User: This antibody Fv is designed against a winged helix DNA-binding domain-containing protein from Hyphomicrobiales. How does it sit on the target?

Target: MTSEKVPPSMSQTALSDKALSILTFAAYHSLVSGETVTRVVLDDGKGHKADSQGVSEMEEAGLLSPDGERGTLTDKGEDALGKVIEAIRSAAR

Starting design: VH: QVQLVQSGAEVKKPGASVKVSCKASGYTDTSNNIHWVRQAPGQGLEWMGYINLKNGKAKYNEKFRGKATMTSDTSASTAYMELSSLRSDDTAVYYCARGKGNQDGFQYWGQGTTVTVSS VL: DIVMTQSPSTLSASVGDRVTITCKASQDVFNFVAWYQQKPGKAPKLLISDANNLQSGVPSRFSGSGSGTEFTLTISSLQPDDFATYFCQQDKTYVQTFGQGTKLEIK

This is the structural model for those sequences.
């Protein structure tokens, strides 16, 4: 389906594993919570810290609005997270 | 100045529908999500869902799926919520609300729209 | 849904008192908790975001603390203007939930 063009910065590169790890972490917390998350932890102060390159990629792709040690998924980020969760469920059937 | 202005109070009979509007103005650098929150008389606050004013996509609290339909008019910066098949327990004040930039919480609230459902 | 449980439901106190309202989440919400004040006939007003981030224009006698599952709102020296109902809210997940409210009555 090609109903929407990707912004130039997004169409130039695929997300790195560092960026994908942030989505994966959000998917983990969504499954544990029993509900999809809209806020993410980027640095818990106890050893878990998202890679700064991954955070920058997510922000540049329009998926995440970071704010220090936390972040908020954008509407695009929430959509991407939902697709990741759906793919996990589909693969495990 | 940031404002959310809602349509006026409505009195409806059971089975009818109502459409509440929320016009947004003064926004910059925001997620564009307009949230809907209801408050039945003497009760607490209950989140109903949100709609993105930019792309028209809505996300619902499952409790209200089928009861509420959220739409938008992007050119008018206006969010709408339609409640269908009204019952007396739909009587409430309905608020629209919005967060500020990338900060959490609802910094901005409409004045509320009272919907009364009675025979 | 993540359940937010406030205590107490009603609190009576005198002007000048230190008041504490608590909110307990049914699961870990990190620091993704906000506090609101609501007066009769008015929309809620955001006081605190991210558990302890005091909003602009809110008097410094208000403070928030907590993380994980337990959160508090404190009013250090109660004023007559603070008579209101207070709500906590989690926004970790899409389905955002509010506590049932605490009605603060001035003795």

Model: Every structure and binding effect here comes from computational prediction, not measurement. Binder residues carry HC or LC for heavy or light chain, and unprefixed residues are the target's. Numbering runs sequentially along each chain, following no antibody scheme.

CDR-L3 pairs its backbone with the target's, LC Lys92 with Thr38 and Arg39, and LC Tyr94 with Thr36. In CDR-L1, LC Phe30 rests against His29 and Val41, while LC Phe32 covers Arg39, Val40, Val41 and Arg70. Arg39 also forms salt bridges with HC Asp104, LC Asp50 and LC Asp91. CDR-H2 hydrogen-bonds to Asp75 and Glu78 on an acidic helix.

User: Could LC Lys92Thr give the binder a tighter hold?

Model: No, a looser hold is predicted. Besides pairing its backbone, LC Lys92 hydrogen-bonds to Ser33 and leans on Val37. Threonine may be too short to replace it, but this candidate cannot be placed reliably, so its contacts are unknown.

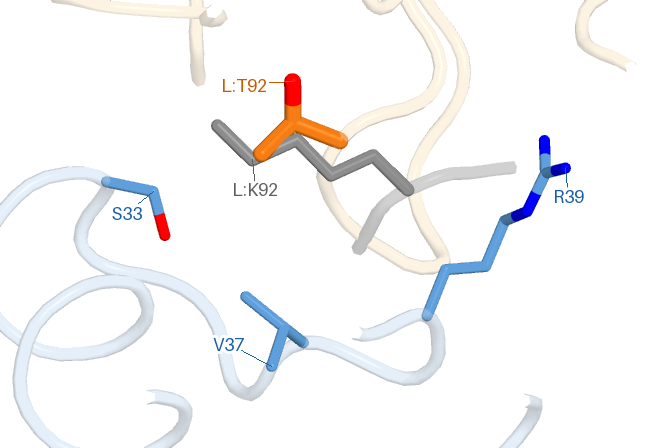
LC Lys92Thr near Ser33, Val37 and Arg39, with the old side chain gray, the new one orange and target residues blue. These views use one predicted model apiece and draw its polar contacts as dashes; a bond that most other predictions lack is treated as absent in the text.

User: Where does LC Lys92Phe stand relative to the starting design?

Model: Far ahead in predicted binding, so it becomes the incumbent, the best design so far and the base for further mutations. The ring gives up the Ser33 hydrogen bond, keeps the backbone pairing and lies against both His29 and Val37. A broad aromatic face probably suits this partly nonpolar patch better than a flexible, charged chain.

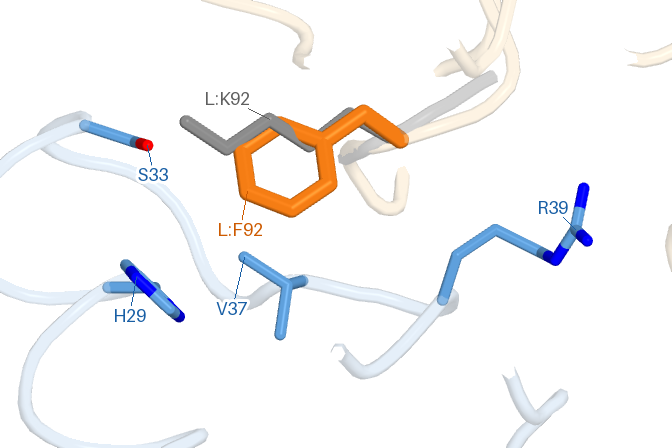
LC Lys92Phe with His29, Ser33, Val37 and Arg39.

User: Explain briefly how LC Asn31Asp changes binding.

Model: It leaves predicted binding about as is, and the incumbent stays. This CDR-L1 residue's hydrogen bond to Arg70 becomes a salt bridge. The added attraction may be offset by the cost of stripping water from the charges.

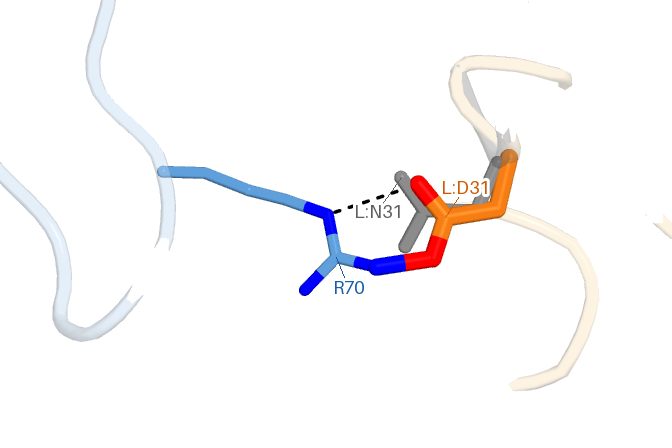
LC Asn31Asp beside Arg70.

User: If the incumbent acquires HC Asn33Lys, which way does binding move?

Model: Upward, the prediction says, and the mutation is kept. In CDR-H1, HC Asn33 only grazes Asp75. The longer lysine forms a salt bridge with Glu78, lies along Thr74 and hydrogen-bonds to the Leu73 backbone. Its reach and positive charge appear to suit the acidic helix.

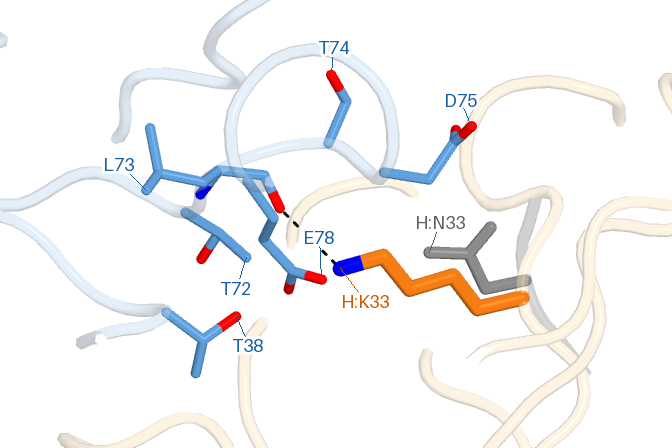
HC Asn33Lys with Leu73, Thr74, Asp75 and Glu78.

User: Evaluate HC Lys59Arg/Asn102Val with LC Phe92Asp/Thr93Tyr: better binder, worse or equivalent?

Model: A far worse binder as modelled, so it is dropped. In the incumbent, HC Lys59 pairs with Glu78 and Asp79, HC Asn102 bonds to the Pro66 backbone, LC Phe92 covers His29 and Val37, and LC Thr93 meets Glu35. No dependable arrangement emerges for the candidate. Trading the ring for a carboxylate is a plausible cause, but no mutation is isolated.

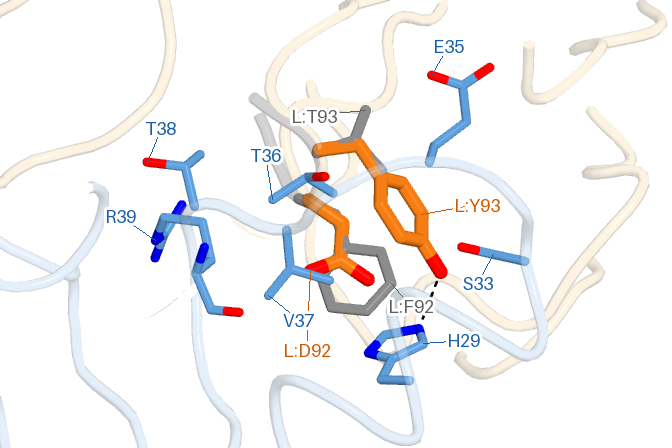
LC Phe92Asp/Thr93Tyr with His29, Glu35, Val37 and Arg39.

User: Report the expected outcome of HC Asp104Val with LC Asn53Lys/Thr93Val/Tyr94Thr.

Model: Likely improved, and all four carry forward. LC Val93 adds nonpolar contact with Val37 while staying against Glu35. LC Thr94 keeps the backbone pairing and exchanges the tyrosine's contacts with Thr36 and Glu78 for a hydrogen bond to the Thr36 backbone. LC residue 53 has no lasting target contact either way.

In CDR-H3, HC Val104 gives up the Arg39 salt bridge and a Thr72 hydrogen bond, but removes a negative charge near Asp67. Nearby, HC Asn102 gains contacts with Arg39, Ser65 and Asp67. Closer fit and less repulsion may both contribute, though the credit cannot be divided.

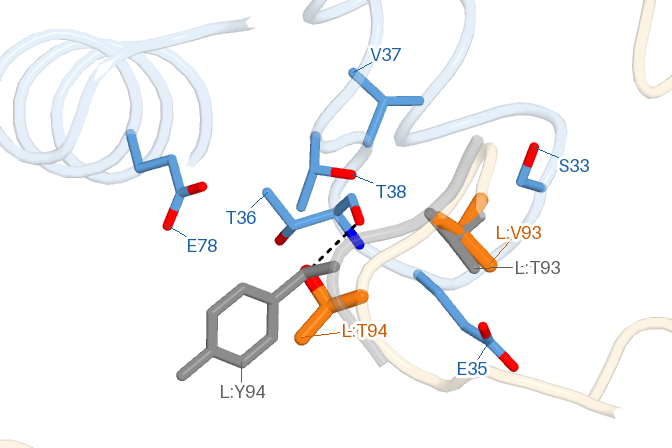
LC Thr93Val/Tyr94Thr with Glu35, Thr36, Val37 and Glu78.

User: Could HC Lys33Glu tighten the hold?

Model: No, the computed hold is looser, so lysine stays. The Glu78 salt bridge disappears, and the new carboxylate sits near both Asp75 and Glu78. Repulsion is the likely reason, consistent with lysine's advantage over asparagine here.

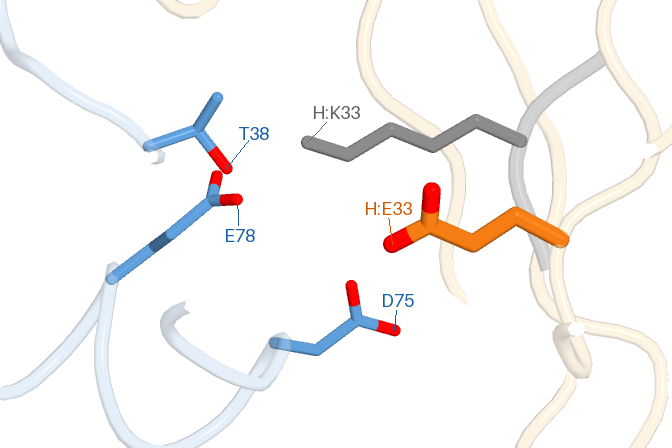
HC Lys33Glu with Thr38, Asp75 and Glu78.

User: Where does LC Asn31Met stand against the incumbent?

Model: Ahead in the predictions, making it the new incumbent. Methionine lies against Arg70 instead of hydrogen-bonding to it, and HC Asn102 gains hydrogen bonds to Arg70 and the Ser65 backbone. Arginine offers a hydrocarbon stem as well as a charge. Since aspartate brings no clear gain, nonpolar contact seems more useful from this position.

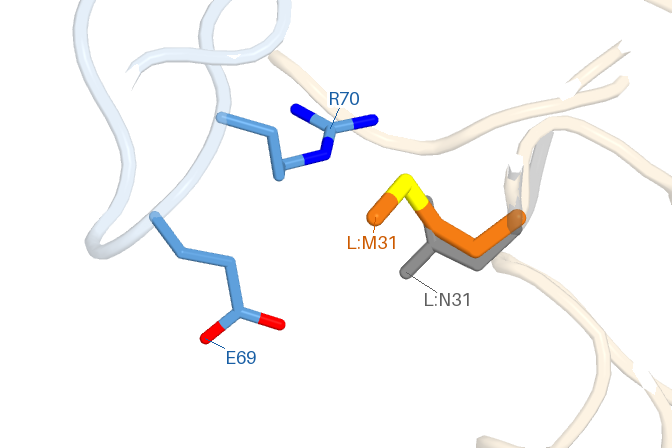
LC Asn31Met beside Glu69 and Arg70.

User: How does HC Asn32Asp/Asn102Leu with LC Phe32Met/Phe92Ile change binding?

Model: It sharply erodes predicted binding, and none is kept. HC Asp32 loses the hydrogen bond to Asp75. HC Leu102 retains its backbone bonds but cannot make asparagine's side-chain bonds to Ser65, Arg70 and Thr72. LC Ile92 still meets Val37 but lets go of His29 and Arg39, while LC Met32 covers much the same surface as the ring did. Several losses could share the blame.

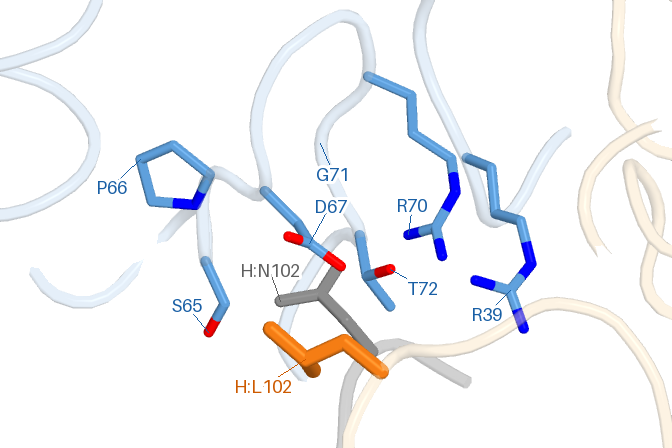
HC Asn102Leu with Ser65, Asp67, Arg70 and Thr72.

User: Suppose the incumbent acquires LC Phe92Tyr. Where does binding go?

Model: Probably nowhere; the prediction stays flat and phenylalanine remains. Tyrosine preserves the backbone pairing and the contacts with Val37 and Arg39, though not His29. This suggests that an aromatic ring matters more than the His29 contact itself.

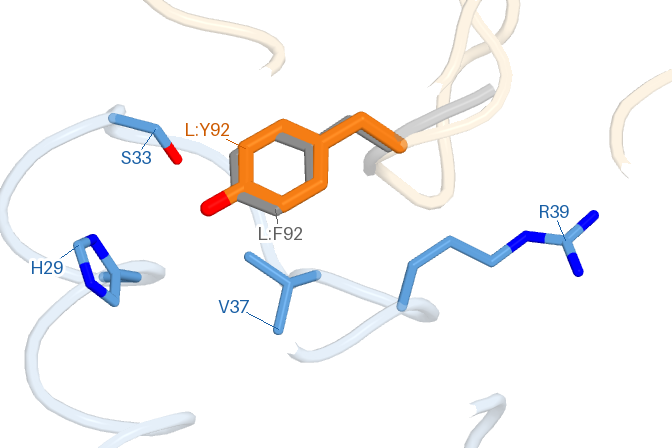
LC Phe92Tyr with His29, Ser33, Val37 and Arg39.

User: Is HC Tyr50His/Asn52Ser/Gly105Asp with LC Phe32Leu better, worse or equivalent?

Model: Far worse by prediction, so the incumbent stands. LC Leu32 still meets Arg39 and Arg70 but misses Val41. HC His50 and HC Asp105 lose faint contacts with Glu78 and Arg39, respectively, while HC Ser52 maintains the bond to Asp75. Elsewhere, HC Asn32 and HC Asn102 lose hydrogen bonds. The missing ring may matter, but its effect is not separable here.

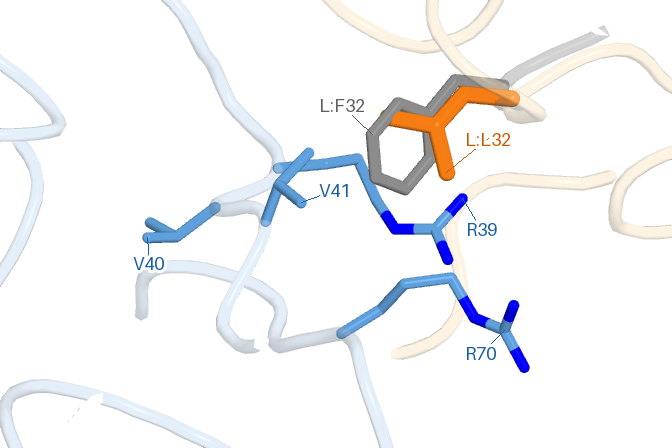
LC Phe32Leu with Arg39, Val40, Val41 and Arg70.

User: Report the expected outcome of HC Asn52Arg.

Model: Likely comparable to the incumbent, which stays. In CDR-H2, a hydrogen bond to Asp75 gives way to salt bridges with Asp75, Glu78 and Asp79. These contacts look favorable and do not explain the flat result. Immobilizing and dehydrating a long, charged side chain may cancel the benefit.

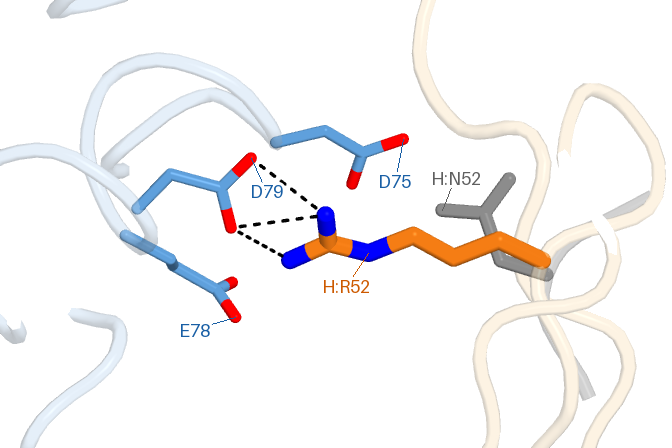
HC Asn52Arg with Asp75, Glu78 and Asp79.

User: Could LC Phe32Arg give a tighter hold?

Model: No, a far looser hold is predicted, and the ring is retained. LC Phe32 lies across Arg39, Val41 and Arg70. The candidate has no trustworthy placement, but a positive charge between two target arginines would plausibly repel them while sacrificing the flat aromatic surface.

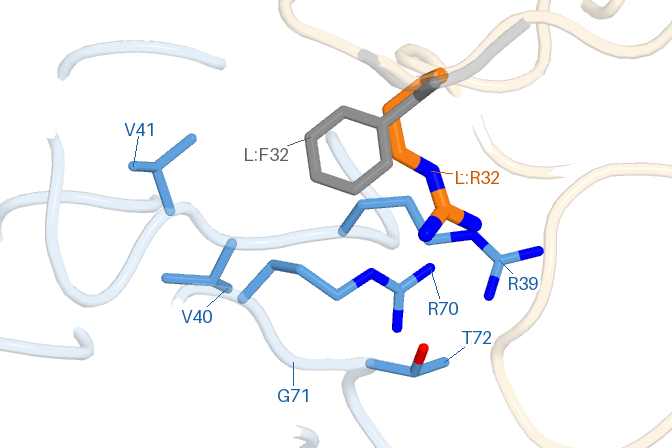
LC Phe32Arg laid onto the incumbent's pose, with Arg39, Val41 and Arg70.

User: Where does LC Asn52Ser stand?

Model: Level with the incumbent in predicted binding, and it is not adopted. Neither side chain at this CDR-L2 position keeps in contact with the target, which probably explains the indifference.

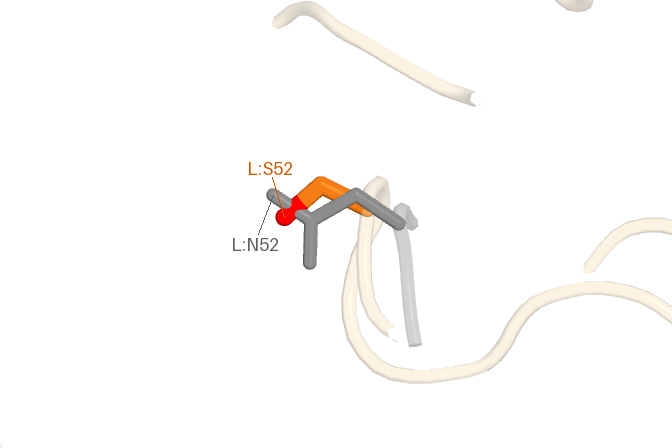
LC Asn52Ser, with no target residue close enough to draw.

User: What does LC Gln27Leu do to binding?

Model: It leaves modelled binding about unchanged, so glutamine stays. Leucine still rests against Ser33 from CDR-L1 but cannot hydrogen-bond to it, suggesting that this bond contributes little.

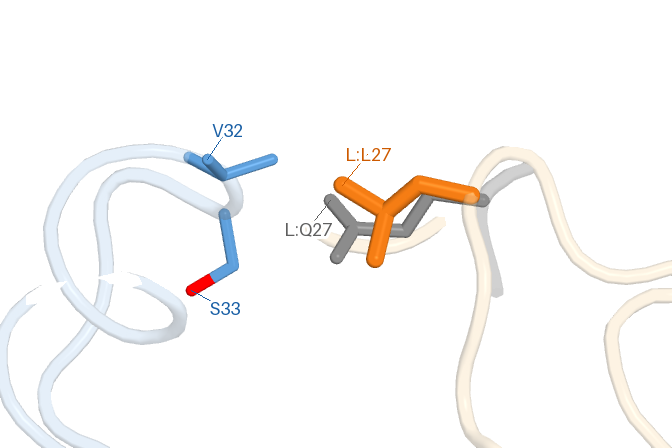
LC Gln27Leu beside Val32 and Ser33.

User: If the incumbent takes on HC Asn102Pro, which way does binding move?

Model: Downward, as computed, so asparagine remains. Proline keeps the backbone bonds to Arg39 and Arg70 and the contact with Asp67, but loses the side-chain hydrogen bonds to Ser65, Arg70 and Thr72. That network probably matters, although proline may also constrain the loop unfavorably.

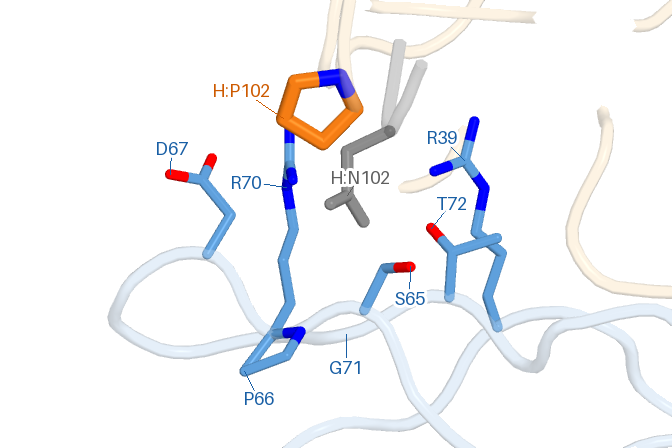
HC Asn102Pro with Arg39, Ser65, Asp67, Arg70 and Thr72.

User: Evaluate HC Val104Gly with LC Met31Ala/Thr94Asp/Val95Pro.

Model: A far worse binder in the predictions, and it is set aside. LC Ala31 and LC Pro95 only brush Arg70 and Glu35, respectively, where their predecessors sit snugly. LC Asp94 keeps the backbone pairing with Thr36 but loses threonine's additional hydrogen bond. HC residue 104 is marginal before and after. Accumulated losses may explain the drop, with no single mutation proven responsible.

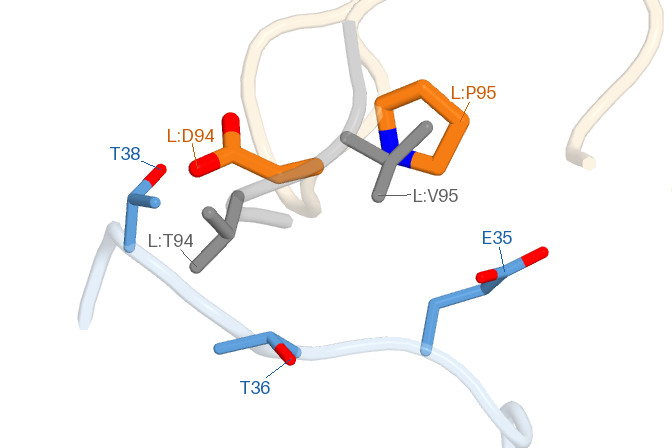
LC Thr94Asp/Val95Pro with Glu35, Thr36 and Thr38.

User: What is expected of HC Asn32His/Tyr50Trp/Lys57Ala with LC Phe92Arg?

Model: Binding is expected to be impaired, and the incumbent holds. HC His32 loses the Asp75 hydrogen bond, HC Ala57 loses the Asp79 salt bridge, and HC Trp50, like tyrosine, only skims the helix. LC Arg92 keeps the backbone pairing and Val37 contact but no longer lies against His29 or Arg39. Either chain could account for the decline.

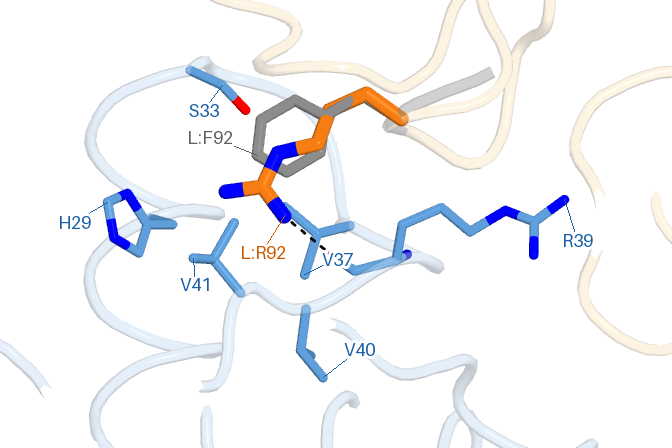
LC Phe92Arg with His29, Val37, Arg39 and Val41.

User: Which design is best overall, and what does this target want?

Model: The best carries HC Asn33Lys/Asp104Val and LC Asn31Met/Asn53Lys/Lys92Phe/Thr93Val/Tyr94Thr. Its predicted binding is far better than the starting design's, and its interface is modelled with confidence.

Final design: VH: QVQLVQSGAEVKKPGASVKVSCKASGYTDTSNKIHWVRQAPGQGLEWMGYINLKNGKAKYNEKFRGKATMTSDTSASTAYMELSSLRSDDTAVYYCARGKGNQVGFQYWGQGTTVTVSS VL: DIVMTQSPSTLSASVGDRVTITCKASQDVFMFVAWYQQKPGKAPKLLISDANKLQSGVPSRFSGSGSGTEFTLTISSLQPDDFATYFCQQDFVTVQTFGQGTKLEIK

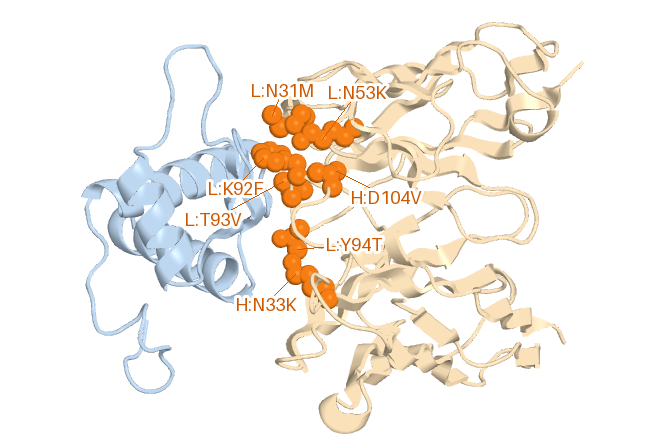
The whole final complex, target pale blue and binder pale orange, with side chains that differ from the start as orange spheres.

The predictions favor aromatic and nonpolar light-chain side chains around a backbone pairing between CDR-L3 and Thr36, Thr38 and Arg39. That means phenylalanine or tyrosine at LC 92, phenylalanine at LC 32 and methionine at LC 31 against Arg70. LC Val93, LC Thr94 and HC Val104 fit too, though their support comes only from grouped mutations.

On the heavy chain, they favor polar partners: HC Asn102 bonding to Ser65, Arg70 and Thr72, and HC Lys33 pairing with Glu78, accompanied on that helix by HC Asn32, HC Asn52 and HC Lys57.

They disfavor a negative charge at HC 33, arginine at LC 32, proline at HC 102 and loss of the ring at LC 92. Extra salt bridges alone are no guarantee, since those from LC 31 and HC 52 bring no clear predicted gain.